User: The target is 5-hydroxyisourate hydrolase from Episquamata, with this sequence: RSSLLPGREGAARGGTSSARAGGAHAGLSAWIQVASSSEGHHTYLSVHALNVLTGLPATGLAVHLSQLRDPNQAWMELMTSATSTDGRMDKSQLASLQLESGTYKLRFATGEYWQQQGLSSFYPYVEVVFTITKAERKVHVPLLLSPYSYVTYRGS

The starting design is a 76-residue minibinder: QSKDDVVITIEYAFRGNDGDDEENRRRRKKILRLLKKITRLVKKYYKAEINNRPSRIGKLFKELRKVFKELEKELQ

Computed backbone of the complex, before any changes:
């Protein structure tokens, strides 16, 4: 359990120990540093929107990413962008935000998206509110989009 | 609960016809069947994604498209 206390850690493994050519001390130091640096590491966020009516990525969908601020409990906008031709937010831009643990919100301008295609949607926009914990290195937010319904999902 | 589990959130907007309870009941039953099918397909789609199976991802998305088209018809 714990995974990550004094001298334990998901290790280097593999014939194991092989990751520690120099010696236990050098390997242990690296392992401990990884465990002790579990705080302060950034989380990589990825976002992928798919249009389930066309069977294609949702291209040009405006997305706003915000973080809940303390102490005001107000949303601070971190990034505004549009999905690329593959339906994704740019990973380099997201990585540059150096996201840490906290509460975040993605707002997808789905009403405008459907309107530009000559369709009306029940939803003027869609918001996905989620948390990033200190244990999470990667968080992926998929959106399957249609005018009167949508799906998001996450592996636990 | 953590390994292969997936949490799926499905939101949909259904507006029934006023004064036609039997038709609304039939439509809700069909919507429920479609949502169950979408749930199963999304689970398979997620597993294909994490296992990097692009051919299967494509097939599953085509199936999802068909079911969503039926769902959208019932929701409007």
């Amino acid at each position: 359990r714990s995974s990550l206390l004094p001298g334990r850690e998901g290790a280097a493994r593999g014939g194991t120990s092989s990751a520690r050519a120099g010696g236990a001390h050098a390997g242990l130091s690296a392992w401990i540093q990884v465990a002790s640096s579990s705080e302060g590491h950034h989380t990589y966020l990825s976002v992928h929107a798919l249009n389930v009516l066309t069977g294609l990525p949702a291209t040009g969908l405006a997305v706003h990413l915000s973080q809940l601020r303390d102490p005001n409990q107000a949303w601070m906008e971190l990034m505004t962008s549009a999905t690329s031709t593959d339906g994704r937010m740019d990973k380099s831009q997201l990585a540059s935000l150096q996201l840490e643990s906290g509460t975040y919100k993605l707002r997808f301008a789905t009403g405008e998206y459907w309107q530009q295609q000559g369709l009306s949607s029940f939803y003027p926009y869609v918001e996905v509110v989620f948390t990033i914990t200190k244990a999470e290195r990667k968080v992926h937010v998929p959106l399957l989009l249609s005018p009167y319904s949508y799906v998001t999902y996450r592996g636990s | 609960q953590s390994k292969d589990d997936v949490v799926i959130t499905i939101e949909y907007a259904f507006r029934g016809n006023d004064g036609d309870d039997e038709e609304n009941r039939r439509r809700r039953k069909k919507i429920l069947r479609l949502l169950k099918k979408i749930t199963r397909l999304v689970k398979k789609y997620y597993k294909a994604e994490i296992n990097n199976r692009p051919s299967r991802i494509g097939k599953l998305f085509k199936e999802l498209r068909k079911v969503f088209k039926e769902l959208e018809k019932e929701l409007q």

Where does it sit on the target?

Reply: The binder's strand pairs with the target's strand from Tyr150 to Arg154. Its first helix lies against target Tyr153, while its second spans target Leu50 to Gly55 and Ser146 to Val151. All structures and changes in binding described here are computed predictions, unconfirmed by measurement. Each trial is compared with the template, the best design up to that point.

User: What happens with asparagine in place of Val6, on the binder's strand?

Reply: The variant underperforms in silico by a wide margin. Valine rests against target Tyr153 and Arg154, whereas asparagine only grazes Arg154. Binder Asp5 also loses its backbone hydrogen bond to target Ser156, and binder Tyr45 leaves Tyr153. Valine is nonpolar and favors strands, so it probably secures this end of the pairing better than asparagine can.

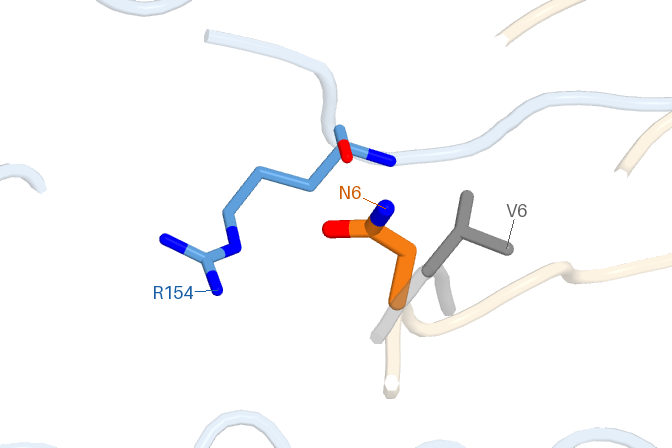
Asparagine in place of binder Val6 beside target Arg154, with the old side chain gray, the new one orange and target residues blue. Dashes in these pictures mark polar contacts in a single prediction; the description keeps to bonds found in a majority of the models.

User: What about lysine in place of Asp5, in the binder's opening loop, with leucine in place of Tyr46, on its first helix?

Reply: This is expected to be a much weaker binder. In the template, Asp5 bonds through its backbone to target Ser156, and Tyr46 covers target Tyr153 and Gly155. The variant has no reliable placement, so its contacts are unknown. The charge reversal, the loss of the ring or both could be responsible.

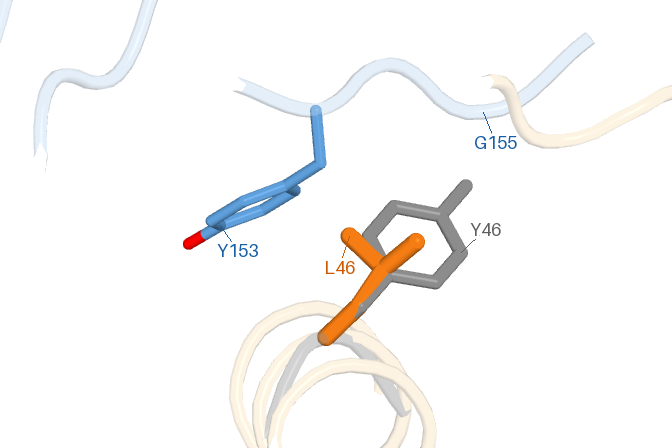
Leucine in place of binder Tyr46, overlaid on the template's pose near target Tyr153 and Gly155.

User: And histidine in place of Glu11, on the strand, with alanine in place of Arg65, on the second helix?

Reply: The pair performs about like the template in silico, so the template stays. Histidine keeps glutamate's backbone pairing and packing with target Tyr150 and adds a hydrogen bond to it. Alanine gives up arginine's hydrogen bond to the target Leu53 backbone and its packing against Leu53 and Thr54. Meanwhile, binder Val6 reaches target Gly155 and binder Phe61 reaches target Leu56. Either Arg65 contributes little or the gains offset its loss.

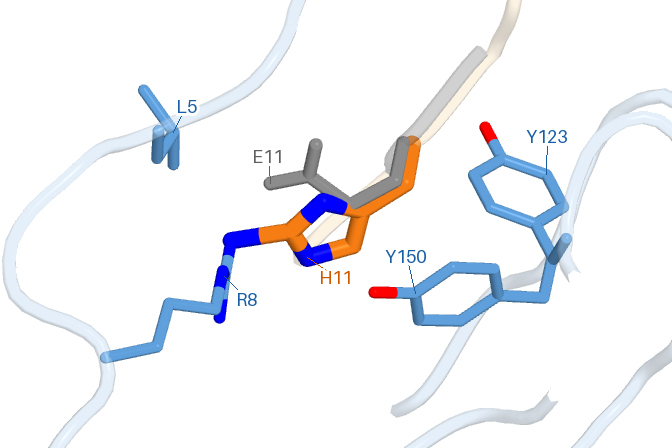
Histidine in place of binder Glu11, with target Leu5, Arg8, Tyr123 and Tyr150.

User: How does tyrosine in place of Ser2, in the opening loop, fare with glutamine in place of Val6?

Reply: A far weaker binder is expected. Neither residue at position 2 makes lasting contact with the target. Glutamine still touches target Tyr153 and hydrogen-bonds to the Arg154 backbone, but binder Asp5 again loses target Ser156 and binder Tyr45 again loses Tyr153. These are the losses seen with asparagine, which points toward position 6, although the tyrosine cannot be ruled out.

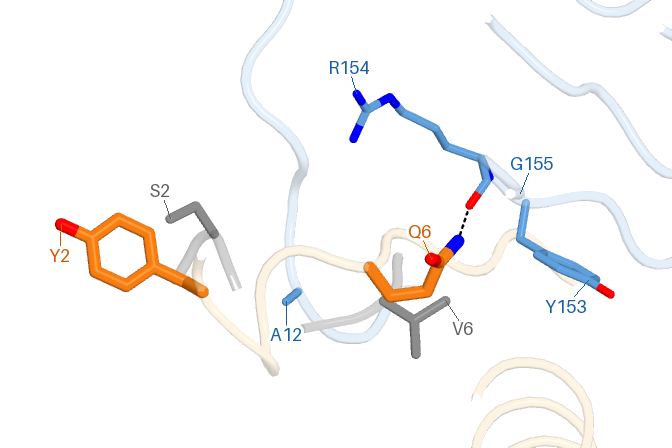
Glutamine in place of binder Val6 and tyrosine in place of Ser2, with target Tyr153, Arg154 and Gly155.

User: What about aspartate in place of Glu11 and phenylalanine in place of its strand neighbor Tyr12?

Reply: Predicted binding is essentially unchanged, and neither change is kept. Aspartate retains the contacts with target Tyr150 and adds packing and hydrogen bonds with target Tyr123. Like tyrosine, phenylalanine lies against target Ser149 and bonds to Tyr123 through its backbone. The tyrosine hydroxyl seems dispensable, at least alongside aspartate.

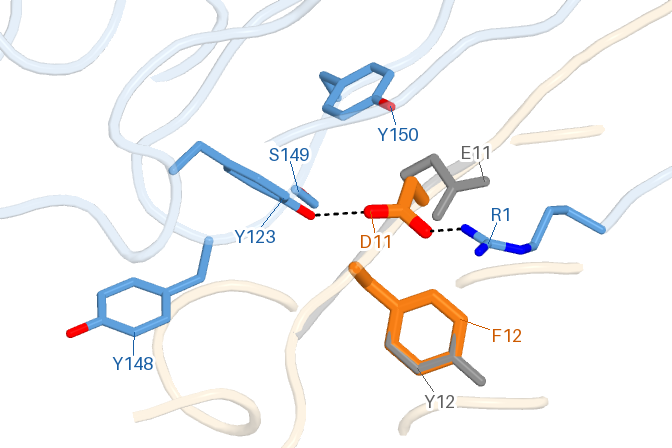
Aspartate in place of binder Glu11 and phenylalanine in place of Tyr12, near target Tyr123, Ser149 and Tyr150.

User: And leucine in place of Tyr12, on its own?

Reply: That underperforms in silico. Leucine preserves the backbone bond to target Tyr123 and the packing on Ser149, while binder Glu11 and Ala13 even gain packing on target Tyr123 and Tyr148, respectively. The contacts do not explain the decline. A flat ring may fill this space or support the binder's fold better than leucine does.

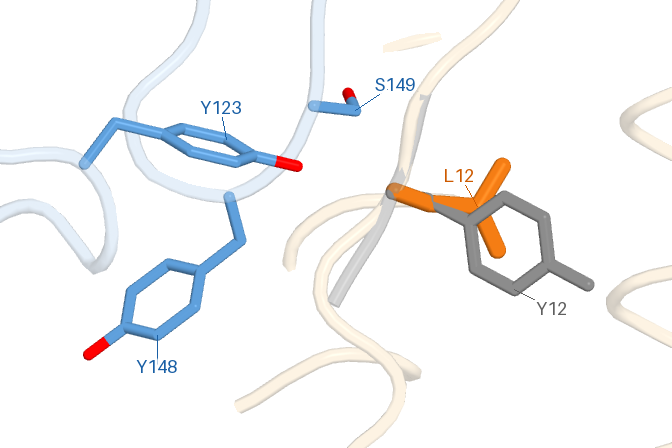
Leucine in place of binder Tyr12, with target Tyr123, Tyr148 and Ser149.

User: What comes of methionine in place of Glu11 with phenylalanine in place of Lys69, on the second helix?

Reply: The result is expected to be a weaker binder. Methionine meets target Tyr150 just as glutamate does. Lysine only brushes target Leu53, and phenylalanine finds no stable partner. Swapping two charged side chains for greasy ones without burying them further could be costly, but the contacts show no clear cause.

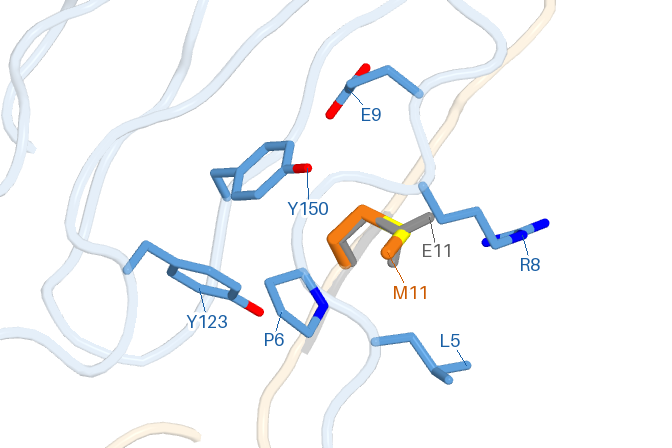
Methionine in place of binder Glu11, with target Arg8, Tyr123 and Tyr150 among the residues drawn.

User: Suppose glutamine goes in place of Glu11, with phenylalanine in place of Tyr12?

Reply: In silico, this combination underperforms the template. Position 11 keeps its contacts with target Tyr150, and position 12 keeps those with Tyr123 and Ser149. The same phenylalanine holds level when paired with aspartate, so in that setting aspartate is preferred to glutamine. Its charge or its extra bonds to target Tyr123 may be why.

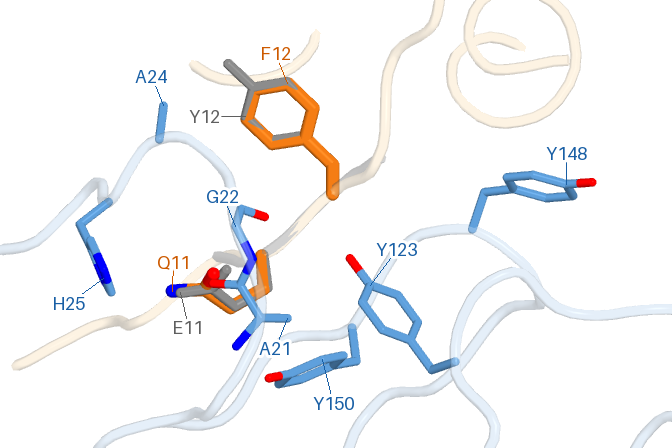
Glutamine in place of binder Glu11 and phenylalanine in place of Tyr12, near target Tyr123, Tyr148 and Tyr150.

User: What about aspartate in place of Ser2 and glutamate in place of Tyr12?

Reply: They underperform severely in silico. No dependable pose emerges, so the new contacts cannot be read. In the template, Ser2 has no steady partner, while Tyr12 sits against target Ser149. Replacing that ring with a charge is the likelier cause, given the leucine result, but this trial does not separate the changes.

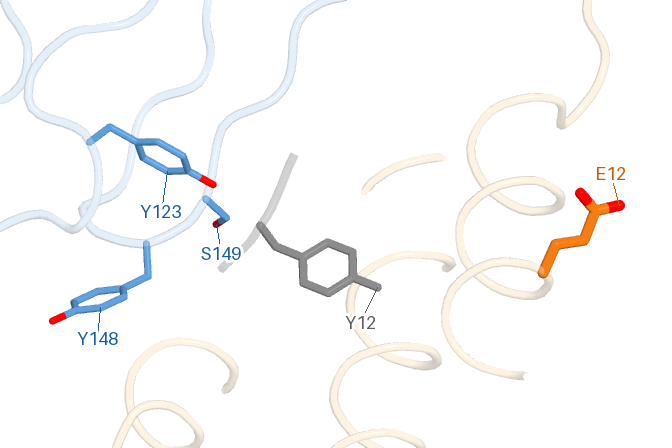
Glutamate in place of binder Tyr12, overlaid on the template's pose near target Tyr123, Tyr148 and Ser149.

User: How does leucine do in place of Phe61, on the second helix?

Reply: It is expected to bind about as well, and the template stands. Phenylalanine spans target Leu50, Val52 and Gly55, whereas leucine reaches only Leu50. The pose shifts, and binder Tyr45 loses target Tyr153. This nonpolar patch apparently tolerates a smaller hydrophobic side chain.

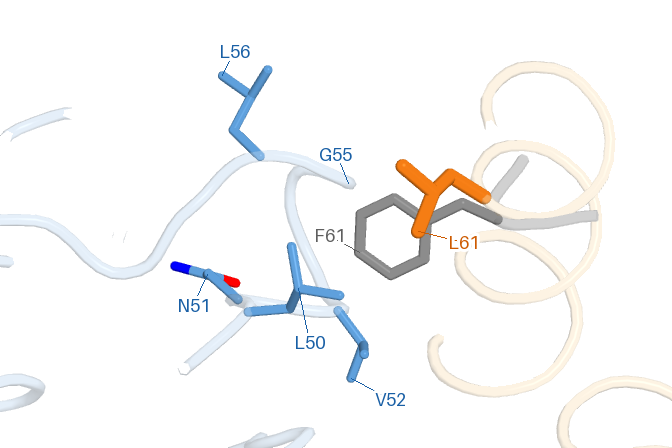
Leucine in place of binder Phe61, with target Leu50, Val52 and Gly55.

User: And glutamate in place of Val7, on the strand?

Reply: This variant outperforms in silico and becomes the template. Both residues make the same backbone hydrogen bond with target Arg154, so the contacts leave the gain unexplained. Neighboring side chains point to opposite faces of a strand, which may let position 7 welcome a polar group where position 6 does not. Attraction to the positive charge of Arg154 is also plausible.

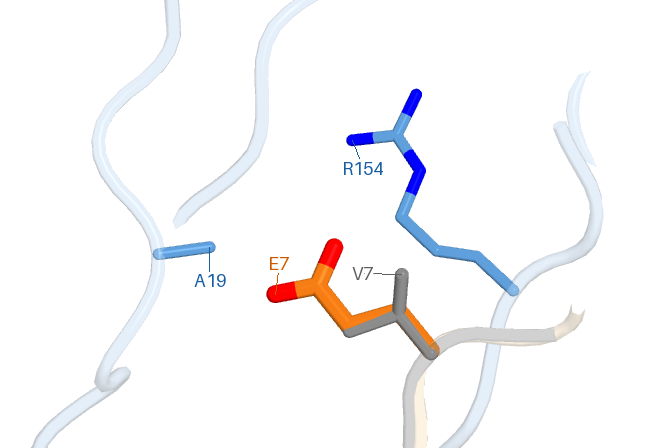
Glutamate in place of binder Val7, with target Ala19 and Arg154.

User: With Glu7 carried forward, what does histidine in place of Glu11 do alone?

Reply: It makes no appreciable difference in silico and is not adopted. The backbone pairing and packing with target Tyr150 persist, and binder Tyr45 gains contact with target Leu50. A negative charge therefore seems unnecessary at position 11.

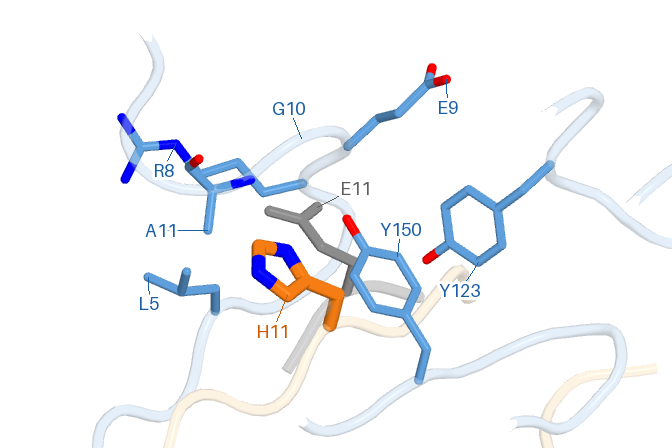
Histidine in place of binder Glu11, with target Arg8, Glu9, Tyr123 and Tyr150.

User: What about leucine in place of Arg15 and proline in place of Gly16, in the loop after the strand?

Reply: Together they are expected to give a stronger binder, and both enter the template. Neither original residue holds on to the target. Now the pose shifts and leucine settles against target Phe122 and Tyr148, whose rings suit a nonpolar partner. Proline makes no steady contact but may stiffen the loop. The gain belongs to the pair, since neither is tried alone.

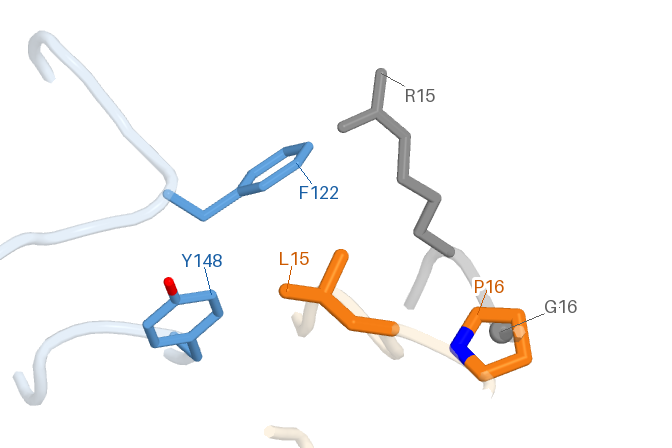
Leucine in place of binder Arg15 and proline in place of Gly16, with target Phe122 and Tyr148.

User: What follows from aspartate in place of Glu72, on the second helix?

Reply: The design underperforms in silico. Glutamate hydrogen-bonds to target Ser146 and Ser149 and to the backbone of Tyr148 and Ser149, while nestling against Ser146, Pro147 and Tyr148. Aspartate merely skims those three and loses the bonds. It has the same charge but is one carbon shorter, so reach appears to matter.

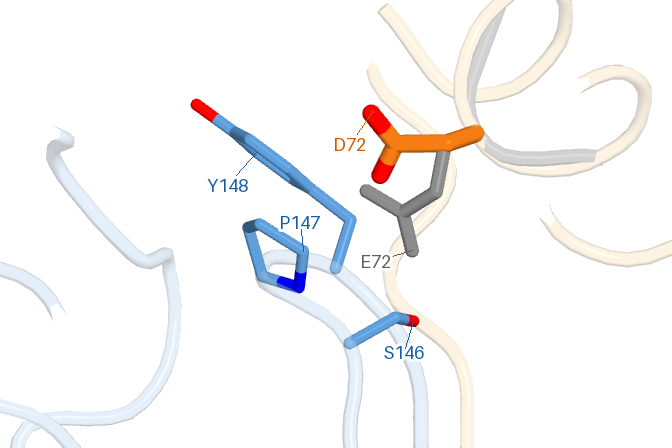
Aspartate in place of binder Glu72, with target Ser146, Pro147 and Tyr148.

User: And isoleucine in place of Leu15?

Reply: The two are on a par in silico, so leucine remains. Isoleucine touches the same target rings, Phe122 and Tyr148, suggesting that nonpolar bulk counts for more here than where the side chain branches.

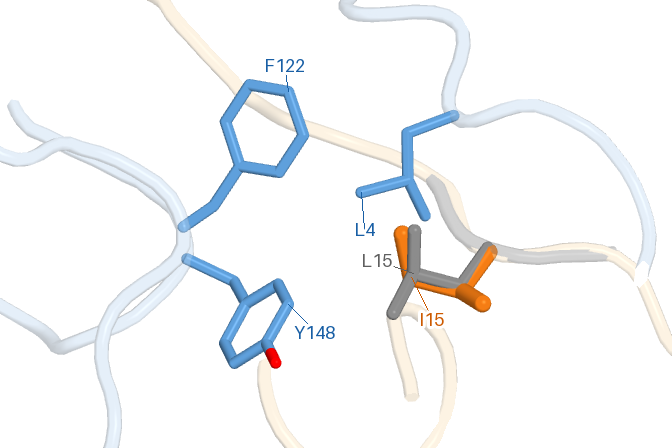
Isoleucine in place of binder Leu15, with target Phe122 and Tyr148.

User: What about threonine in place of Ser2?

Reply: Expected binding stays about level, and the template is unchanged. Serine only glances off target Ser156, and threonine has no persistent contact, so this conservative change probably has little to disturb.

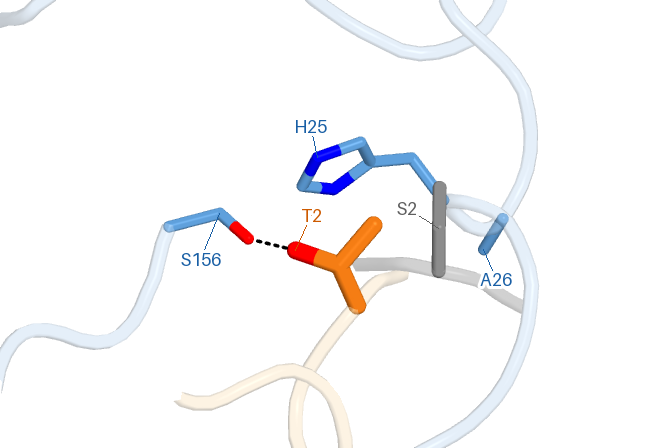
Threonine in place of binder Ser2, with target His25, Ala26 and Ser156.

User: Which design is best overall?

Reply: The one carrying Glu7, Leu15 and Pro16, which far outperforms the start in silico: QSKDDVEITIEYAFLPNDGDDEENRRRRKKILRLLKKITRLVKKYYKAEINNRPSRIGKLFKELRKVFKELEKELQ

Its interface is predicted with confidence. In this model, binder Glu7 also forms a salt bridge with target Arg8, a possible reason for its benefit, though that contact is not evident when the change first appears.

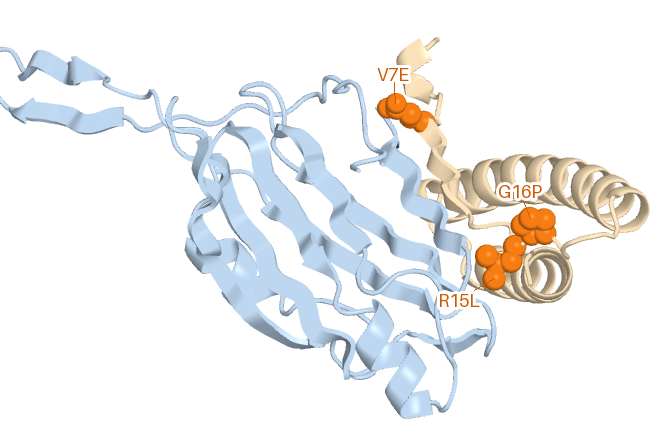
The final complex, with the target pale blue, the binder pale orange and side chains that differ from the start as orange spheres.

User: So what does this target want from a binder?

Reply: The predictions favor a strand paired along target Tyr150 to Arg154, with valine at binder position 6 against target Tyr153, glutamate at 7 and an aromatic ring at 12. Position 11 accepts glutamate or histidine, and aspartate alongside Phe12. They also favor leucine or isoleucine at 15 against target Phe122 and Tyr148, accompanied by Pro16.

On the helices, the models favor glutamate at 72, long enough to reach target Ser146 and Ser149, and accept phenylalanine or leucine at 61. Binder Val42, Tyr45, Tyr46 and Glu49 surround target Tyr153, and binder Phe68 covers target Val52 and Val151, though none is tested alone.

The predictions disfavor polar amides at 6, giving up the ring at 12 and shortening the acid at 72. They also argue against Lys5 with Leu46, Met11 with Phe69, and Gln11 with Phe12.